# A nanobody against a betaproteobacterial phage tail protein

The target was a phage tail protein from Betaproteobacteria, possibly a single domain of it.

Target sequence: MSEPITLEKPIARGEQTIPAITLRKPDAGALRGIVLSDLLRMEAGAVADLLPRITEPPLLPHEVARMDAADLMACAVEISNFLLPRSLKPAG

Starting nanobody, numbered sequentially along the chain: DVQLQESGGGLVQAGGSLRLSCAASGSISDFYLMGWWRQAPGKEREFVARIFNGGPTELADSVKGRFTISIDSAENTLALQMNRLKPEDTAVYYCFAYSDGEYWGQGTQVTVSS

Here is the predicted structure of the unmutated complex.
Amino acid sequence: MSEPITLEKPIARGEQTIPAITLRKPDAGALRGIVLSDLLRMEAGAVADLLPRITEPPLLPHEVARMDAADLMACAVEISNFLLPRSLKPAG
Amino acid sequence: DVQLQESGGGLVQAGGSLRLSCAASGSISDFYLMGWWRQAPGKEREFVARIFNGGPTELADSVKGRFTISIDSAENTLALQMNRLKPEDTAVYYCFAYSDGEYWGQGTQVTVSS
């Protein structure tokens, strides 16, 4: 799991809000149907397709579609970190 | 095969500035990310800065507010602007890029005198 990502725009779910999420490292099953180079290029559609499969709490596709752009970018960076070789990851 | 060549290193007094450049033999637009690592004598190499193609930049806490990373697409170079240099910044600075593999430059020495 990633460190928690505090959302710039908390996700509304009825009367509740989701103020933060964590991401788990995707396995091959979670990546099915997603072009990996699109994730590394931070292609918004690829990132959006992956997020429902790896977020905790699990986000719904329509909730991801309304995410703040800065929140989507933070997720894209974390996804890239999951895919990068160990030699290129910052410590910690 | 991709080759990376750093330049701009040298000796500078504390408080001074240097600008490092990294020239790539292939198109910079083909990399997923580029960046800089450094290694001081007797230490493990450490992350300095990176820039994701089409995405954000990230800097190590130790250099935040002092260093800036950028890409010059017209010159096909990666740059690291280093301001308010400290003796602790003394190291060999390595350019890296990632695409179909990892590519590293040979390094450029930066020495900051007190």
């Amino acid at each position: 799991m990633s460190e928690p990502i505090t959302l710039e725009k908390p996700i509304a779910r009825g009367e509740q809000t989701i103020p933060a999420i964590t991401l788990r490292k995707p396995d091959a099953g979670a990546l099915r149907g997603i072009v990996l180079s699109d994730l590394l290029r931070m292609e918004a559609g690829a990132v959006a397709d992956l997020l429902p499969r790896i977020t905790e709490p699990p986000l719904l596709p329509h909730e991801v579609a309304r995410m703040d752009a800065a929140d989507l970018m933070a997720c894209a960076v974390e996804i890239s970190n999951f895919l990068l070789p160990r030699s290129l990851k910052p410590a910690g | 095969d991709v080759q990376l060549q750093e330049s701009g290193g040298g000796l500078v007094q504390a408080g001074g500035s240097l600008r490092l450049s990294c020239a790539a033999s292939g198109s910079i637009s083909d990399f997923y990310l580029m960046g800089w690592w450094r290694q001081a004598p007797g230490k493990e190499r450490e992350f300095v800065a990176r820039i994701f193609n089409g995405g954000p930049t990230e800097l190590a806490d130790s250099v935040k507010g002092r260093f800036t990373i950028s890409i010059d697409s017209a010159e096909n170079t990666l740059a690291l602007q280093m301001n308010r240099l400290k003796p602790e910044d003394t190291a060999v600075y390595y350019c890296f890029a990632y695409s179909d593999g990892e590519y590293w430059g040979q390094g450029t020495q930066v020495t900051v005198s007190s």

Structures and binding outcomes alike are predictions from modeled interfaces, and none was measured.

## CDR1 and CDR2 against the target's helices

Y32W/R50N was predicted to impair binding severely. In the starting design, which served as the baseline, Y32 of CDR1 lay against the target's S37, L40 and R41, while R50 of CDR2 hydrogen-bonded to the target's N81 and touched P90. Tryptophan needs more room than tyrosine, and asparagine lacks arginine's reach. The mutant could not be placed reliably on the target, and either change could have been responsible.

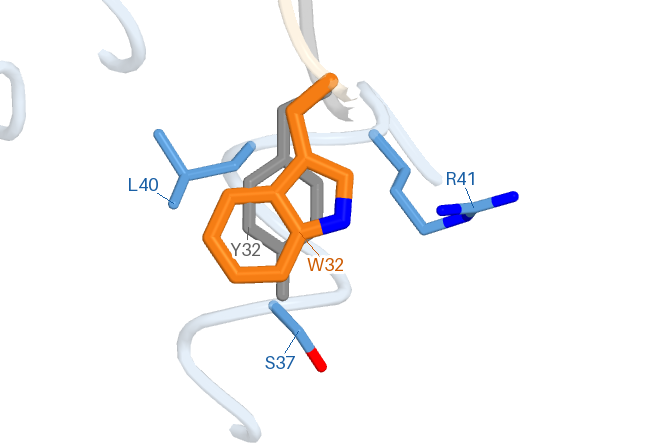
Y32W beside the target's S37, L40 and R41, with the old side chain gray, the new one orange and target residues blue. Throughout, dashed lines are the polar contacts of just the one model drawn; the text goes by what most predictions agree on, which may be fewer bonds.

With P56L, predicted affinity decreased. This CDR2 proline had rested on a hydrophobic patch formed by the target's M42, M73 and V77. Leucine kept both methionines but lost V77, which suggests that the compact ring suited the patch better than a longer, branched side chain.

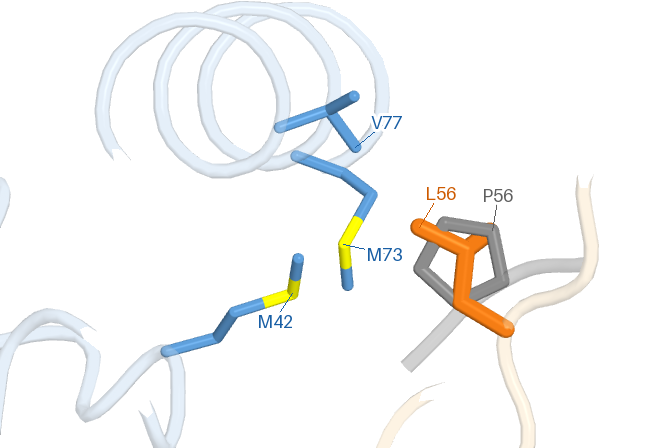
P56L with the target's M42, M73 and V77.

R50H/P56G was predicted to destabilize the complex greatly, and it yielded no dependable model of the bound state. Histidine may have been too short to reach the target's N81, while glycine removed the ring that covered M42, M73 and V77 and probably loosened the loop.

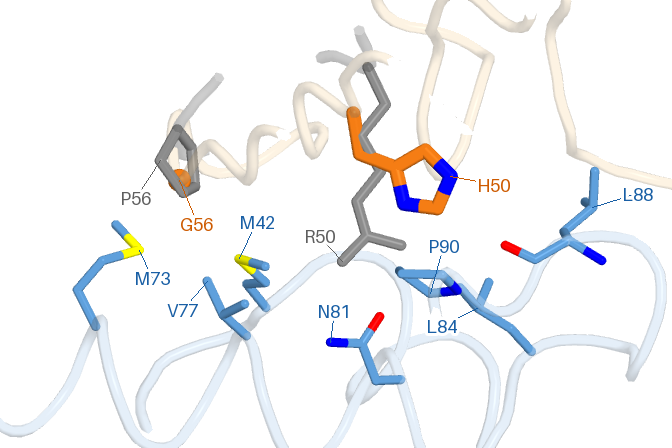
R50H/P56G amid the target's M42, M73, V77, N81, L84, L88 and P90.

## The surface around target L88 and the edge of CDR2

F96E was expected to reduce affinity. F96, in CDR3, had pressed against the target's L88, whereas glutamate only grazed it, and a charge is a poor partner for a leucine. Elsewhere, nanobody R50 traded the target's N81 and P90 for a hydrogen bond to the L88 backbone, and framework residue W37 lost the target's K89.

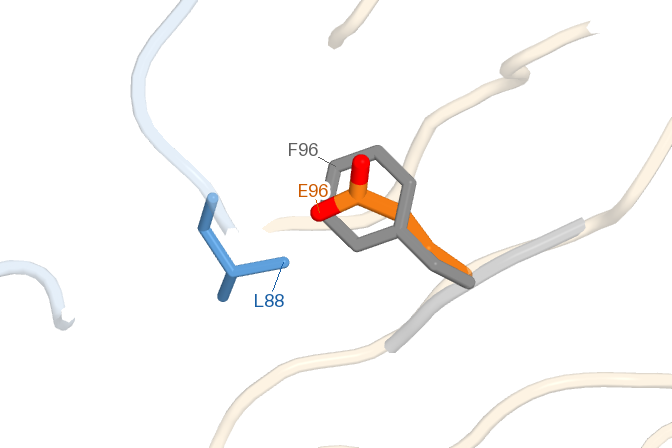
F96E next to the target's L88.

Predicted affinity also decreased with G55Y. The CDR2 glycine had only brushed the target's M42 and M73, and tyrosine found no lasting contact at all. The contacts say little about the cause, though glycine may have allowed a backbone turn that tyrosine resisted.

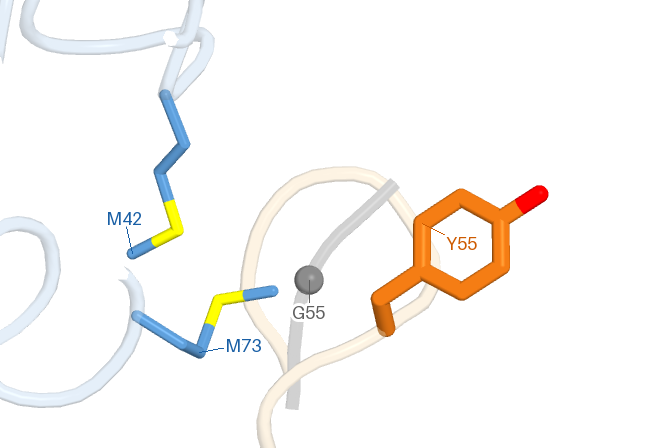
G55Y near the target's M42 and M73.

E58Q was predicted to be tolerated, with essentially no change in binding. Glutamate and glutamine both skimmed the target's V77, so the charge at this CDR2 position seemed unimportant. A hydrogen bond appeared between the backbone of nanobody D30 and the target's R41, but brought no net benefit, and the baseline stayed as it was.

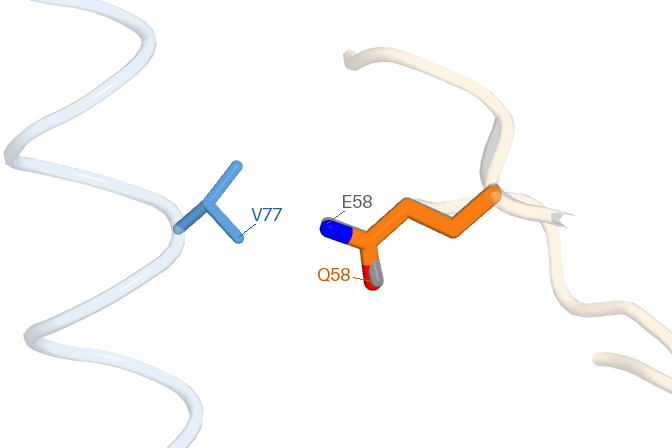
E58Q alongside the target's V77.

## The aromatic contacts and their neighbors

F52G/Y98F/E102Q was predicted to be highly damaging. F52 of CDR2 had covered the target's M42, V77 and S80. In CDR3, Y98 had lain across the target's L84, P85 and L88, and E102 had touched P85 and L88 while hydrogen-bonding to S87. Deleting the F52 ring was the most drastic change chemically, but without a trustworthy bound structure it remained only a suspect.

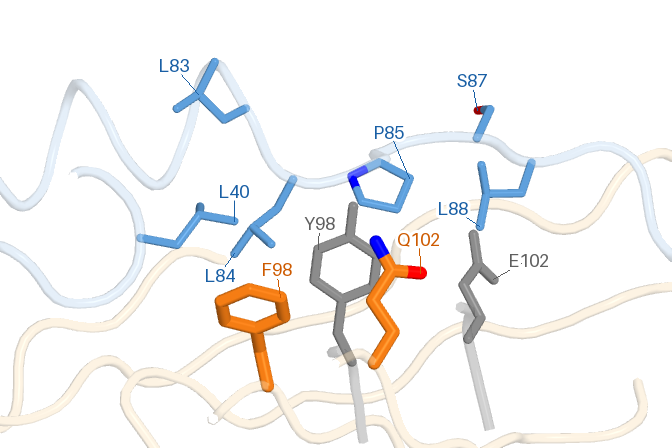
Y98F/E102Q with the target's L40, L83, L84, P85, S87 and L88.

N53R/P56S was predicted to impair binding. N53, in CDR2, had hardly met the target's R41. Arginine made fuller contact, but put one positive charge beside another. The small, polar serine kept only a faint hold on the target's M73 and V77, and nanobody Y32 lost the target's S37. Repulsion and poorer hydrophobic coverage may both have contributed.

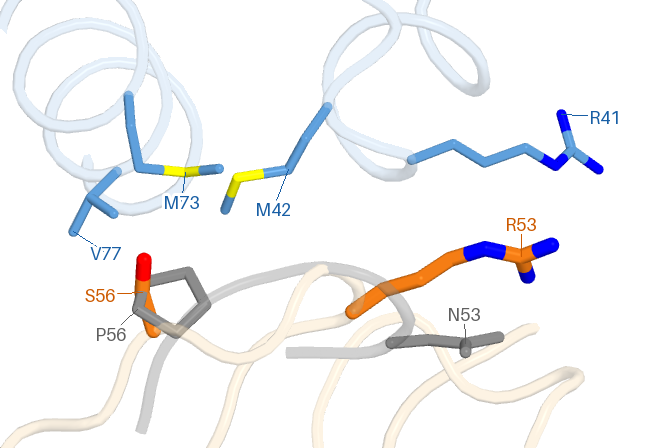
N53R/P56S beside the target's R41, M42, M73 and V77.

For Y32H/R50M/F52L, predicted affinity decreased sharply. The changes shrank the ring facing the target's S37, L40 and R41, removed the group that hydrogen-bonded to N81, and replaced the flat aromatic surface over M42, V77 and S80. No convincing binding orientation emerged, so their effects could not be separated.

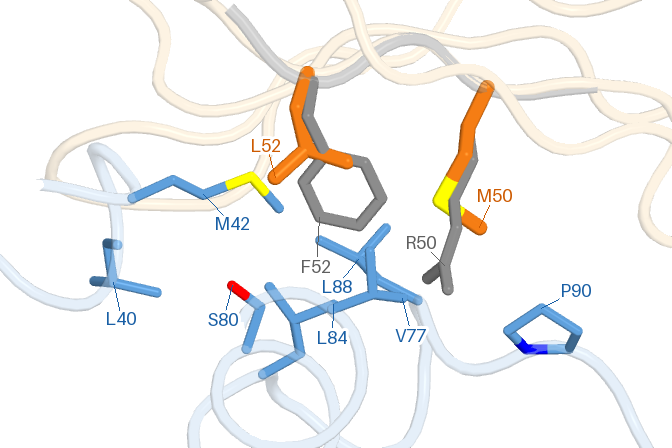
R50M/F52L laid onto the baseline's pose, with the target's L40, M42, V77, S80, L84, L88 and P90.

F96L/E102L was predicted to destabilize the complex. Both leucines contacted the target's L88, but position 102 gave up P85 and the hydrogen bond to S87. In the framework, W37 lost the target's K89 and W104 lost L88. Hydrophobicity alone was apparently not enough here, and side-chain shape may have mattered for seating the neighboring tryptophans.

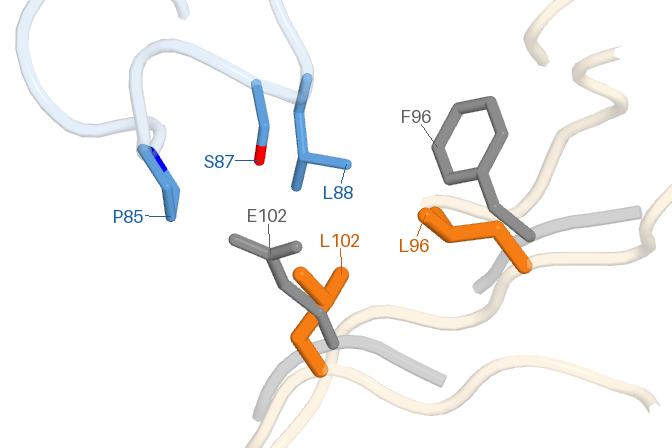
F96L/E102L around the target's P85, S87 and L88.

F52Y, which added just a hydroxyl, was expected to reduce affinity. The ring still met the target's M42 and V77 but no longer S80, and nanobody R50 gained a hydrogen bond to the target's L88 backbone. The hydroxyl may have nudged the ring out of a snug, largely nonpolar site.

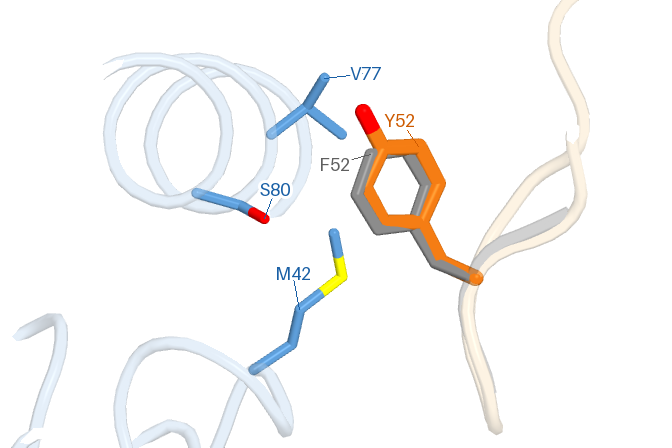
F52Y against the target's M42, V77 and S80.

L33R/R50P was predicted to weaken the complex drastically, leaving its arrangement uncertain. L33 of CDR1 had sat against the target's L84, an unwelcoming spot for a charge. Proline at position 50 could not supply the hydrogen bond to the target's N81 and may have distorted the strand. Every mutant that replaced R50 had fared very poorly, although each carried other changes too.

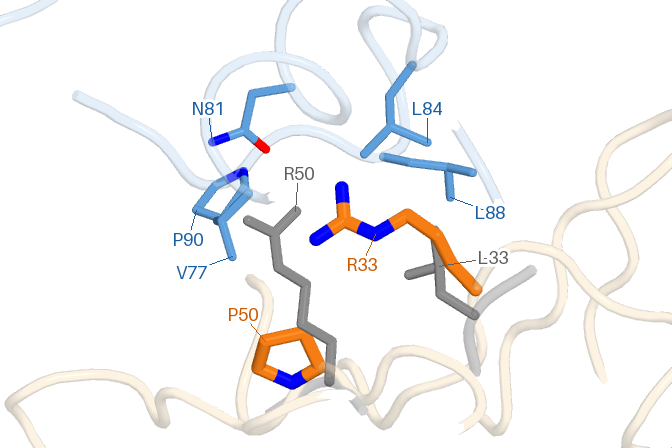
L33R/R50P superimposed on the baseline's pose, near the target's V77, N81, L84, L88 and P90.

## CDR3 along the target's P85 to L88

E102W on its own was predicted to be severely damaging. Glutamate had fitted against the target's P85 and L88 and hydrogen-bonded to S87, whereas the tryptophan mutant had no reliable bound model. The large, rigid indole was probably too much for this space.

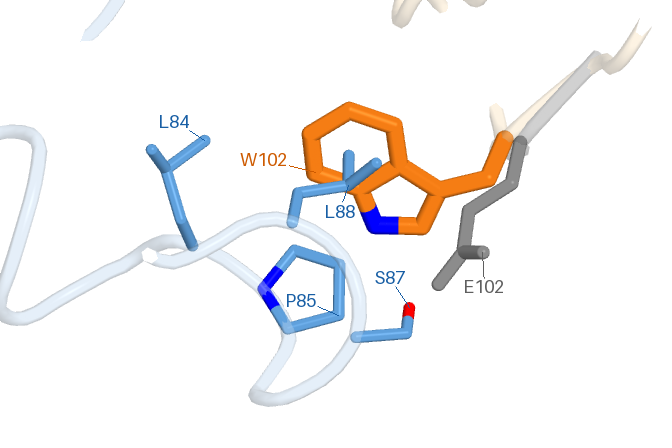
E102W placed on the baseline's pose, with the target's L84, P85, S87 and L88.

N53A/F96Y/E102I was predicted to improve binding. Isoleucine gave up the hydrogen bond to the target's S87 but held both P85 and L88, where the earlier leucine had held only L88. Tyrosine kept an aromatic ring on L88, alanine lightly touched the target's L40 and R41, and nanobody Y98 picked up L40.

The S87 hydrogen bond was therefore dispensable in this combination. A branched hydrophobic side chain plausibly suited the proline and leucine it faced, but no single change could be credited. All three were carried into the new baseline.

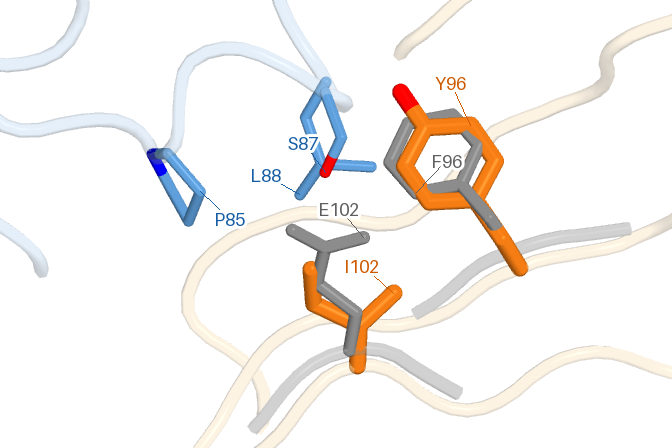
F96Y/E102I beside the target's P85, S87 and L88.

## Around the target's M42 and L84

With G54A, predicted affinity increased. This CDR2 glycine had made only glancing contact with the target's R41, M42 and M73, while alanine settled against M42. As the only change, it could take the credit, probably because its methyl group filled a small hydrophobic gap. A54 joined the baseline.

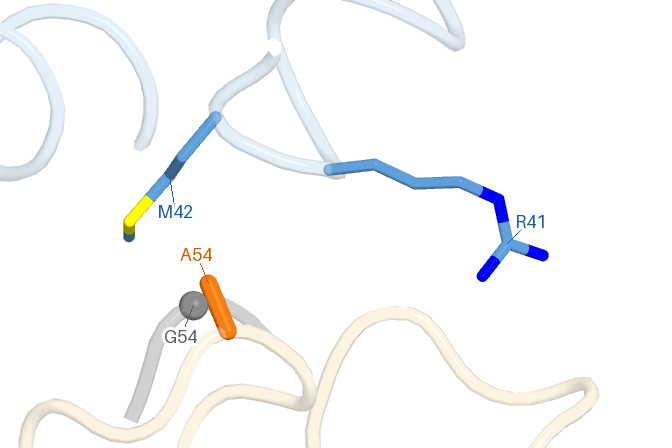
G54A next to the target's R41 and M42.

L33V/E58T was predicted to be advantageous. The shorter valine drew back from the target's L84, and nanobody F52 now made contact with that leucine. Neither glutamate nor threonine at position 58 engaged the target consistently. Trimming position 33 may have made room for F52, although an indirect contribution from threonine could not be excluded. Both changes were kept in the baseline.

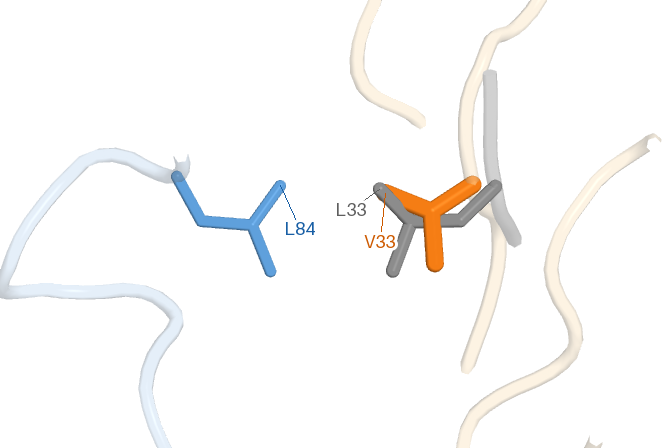
L33V facing the target's L84.

## The tyrosines of CDR1 and CDR3

Y32H/Y96P was expected to reduce affinity greatly. Histidine retained the target's L40 but lost S37 and R41, and the baseline's hydrogen bond from the nanobody's D30 backbone to R41 disappeared. Proline still touched the target's L88, yet framework W37 and W104 lost K89 and L88, respectively. A new contact between nanobody R50 and the target's L84 did not compensate. The smaller side chains seemed to loosen both regions.

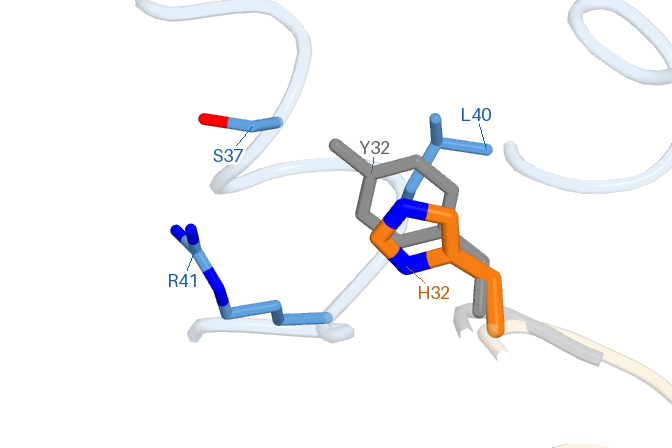
Y32H with the target's S37, L40 and R41.

A54G/Y96M/Y98I was predicted to destabilize the complex severely. It removed the helpful methyl group at the target's M42 and replaced the aromatic rings facing L84, P85 and L88. Aliphatic side chains may have covered that surface less well, but the bound structure was too uncertain to tell. The baseline was retained.

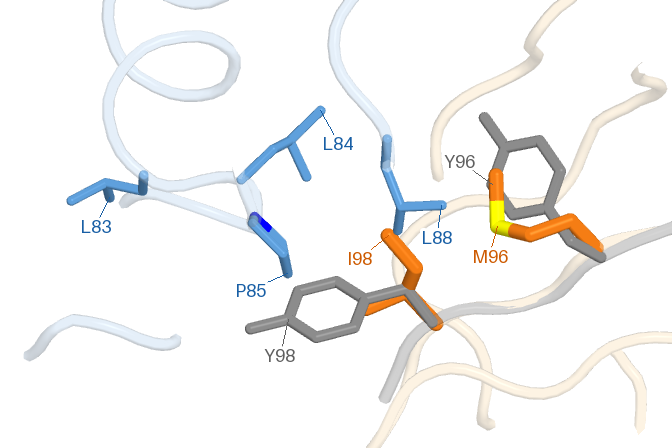
Y96M/Y98I overlaid on the baseline's pose, with the target's L83, L84, P85 and L88.

## The whole interface

The best design carried L33V/N53A/G54A/E58T/F96Y/E102I. Its predicted affinity was far higher than that of the starting nanobody, and its interface was modeled with confidence.

Final sequence: DVQLQESGGGLVQAGGSLRLSCAASGSISDFYVMGWWRQAPGKEREFVARIFAAGPTTLADSVKGRFTISIDSAENTLALQMNRLKPEDTAVYYCYAYSDGIYWGQGTQVTVSS

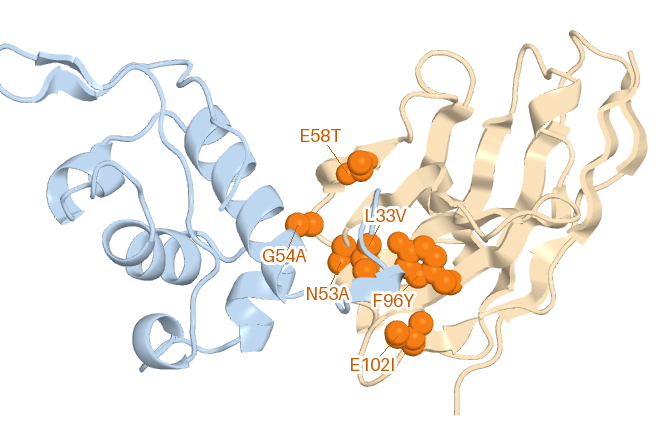
The final complex, with the target pale blue, the nanobody pale orange and side chains that differ from the start as orange spheres.

## What this target wants from a binder

The predictions favored close-fitting hydrophobic cover around the target's L88. Nanobody Y96, Y98, I102 and the framework tryptophans W37 and W104 all converged there, with Y98 extending over the target's L84 and P85. The favored combination had aromatic rings at 96 and 98 and a medium-sized, branched side chain at 102.

Around the target's M42, the predictions favored phenylalanine at nanobody position 52, alanine at 54 and proline at 56, with glycine kept at 55. Smaller residues at 33 and 53 accompanied predicted gains, though neither was tested alone, and position 58 appeared permissive.

The best design also retained Y32 against the target's S37, L40 and R41, a D30 backbone hydrogen bond to R41, and framework F47 on the target's P90. Its R50 hydrogen-bonded to the target's N81. Keeping Y32 and R50 looked prudent, though they were only ever replaced alongside other changes.

The predictions argued against glutamate at nanobody position 96, tryptophan at 102, tyrosine at 52 or 55, leucine at 56 and, less certainly, a positive charge beside the target's R41. Overall, they favored modest adjustments of shape that preserved the existing aromatic contacts.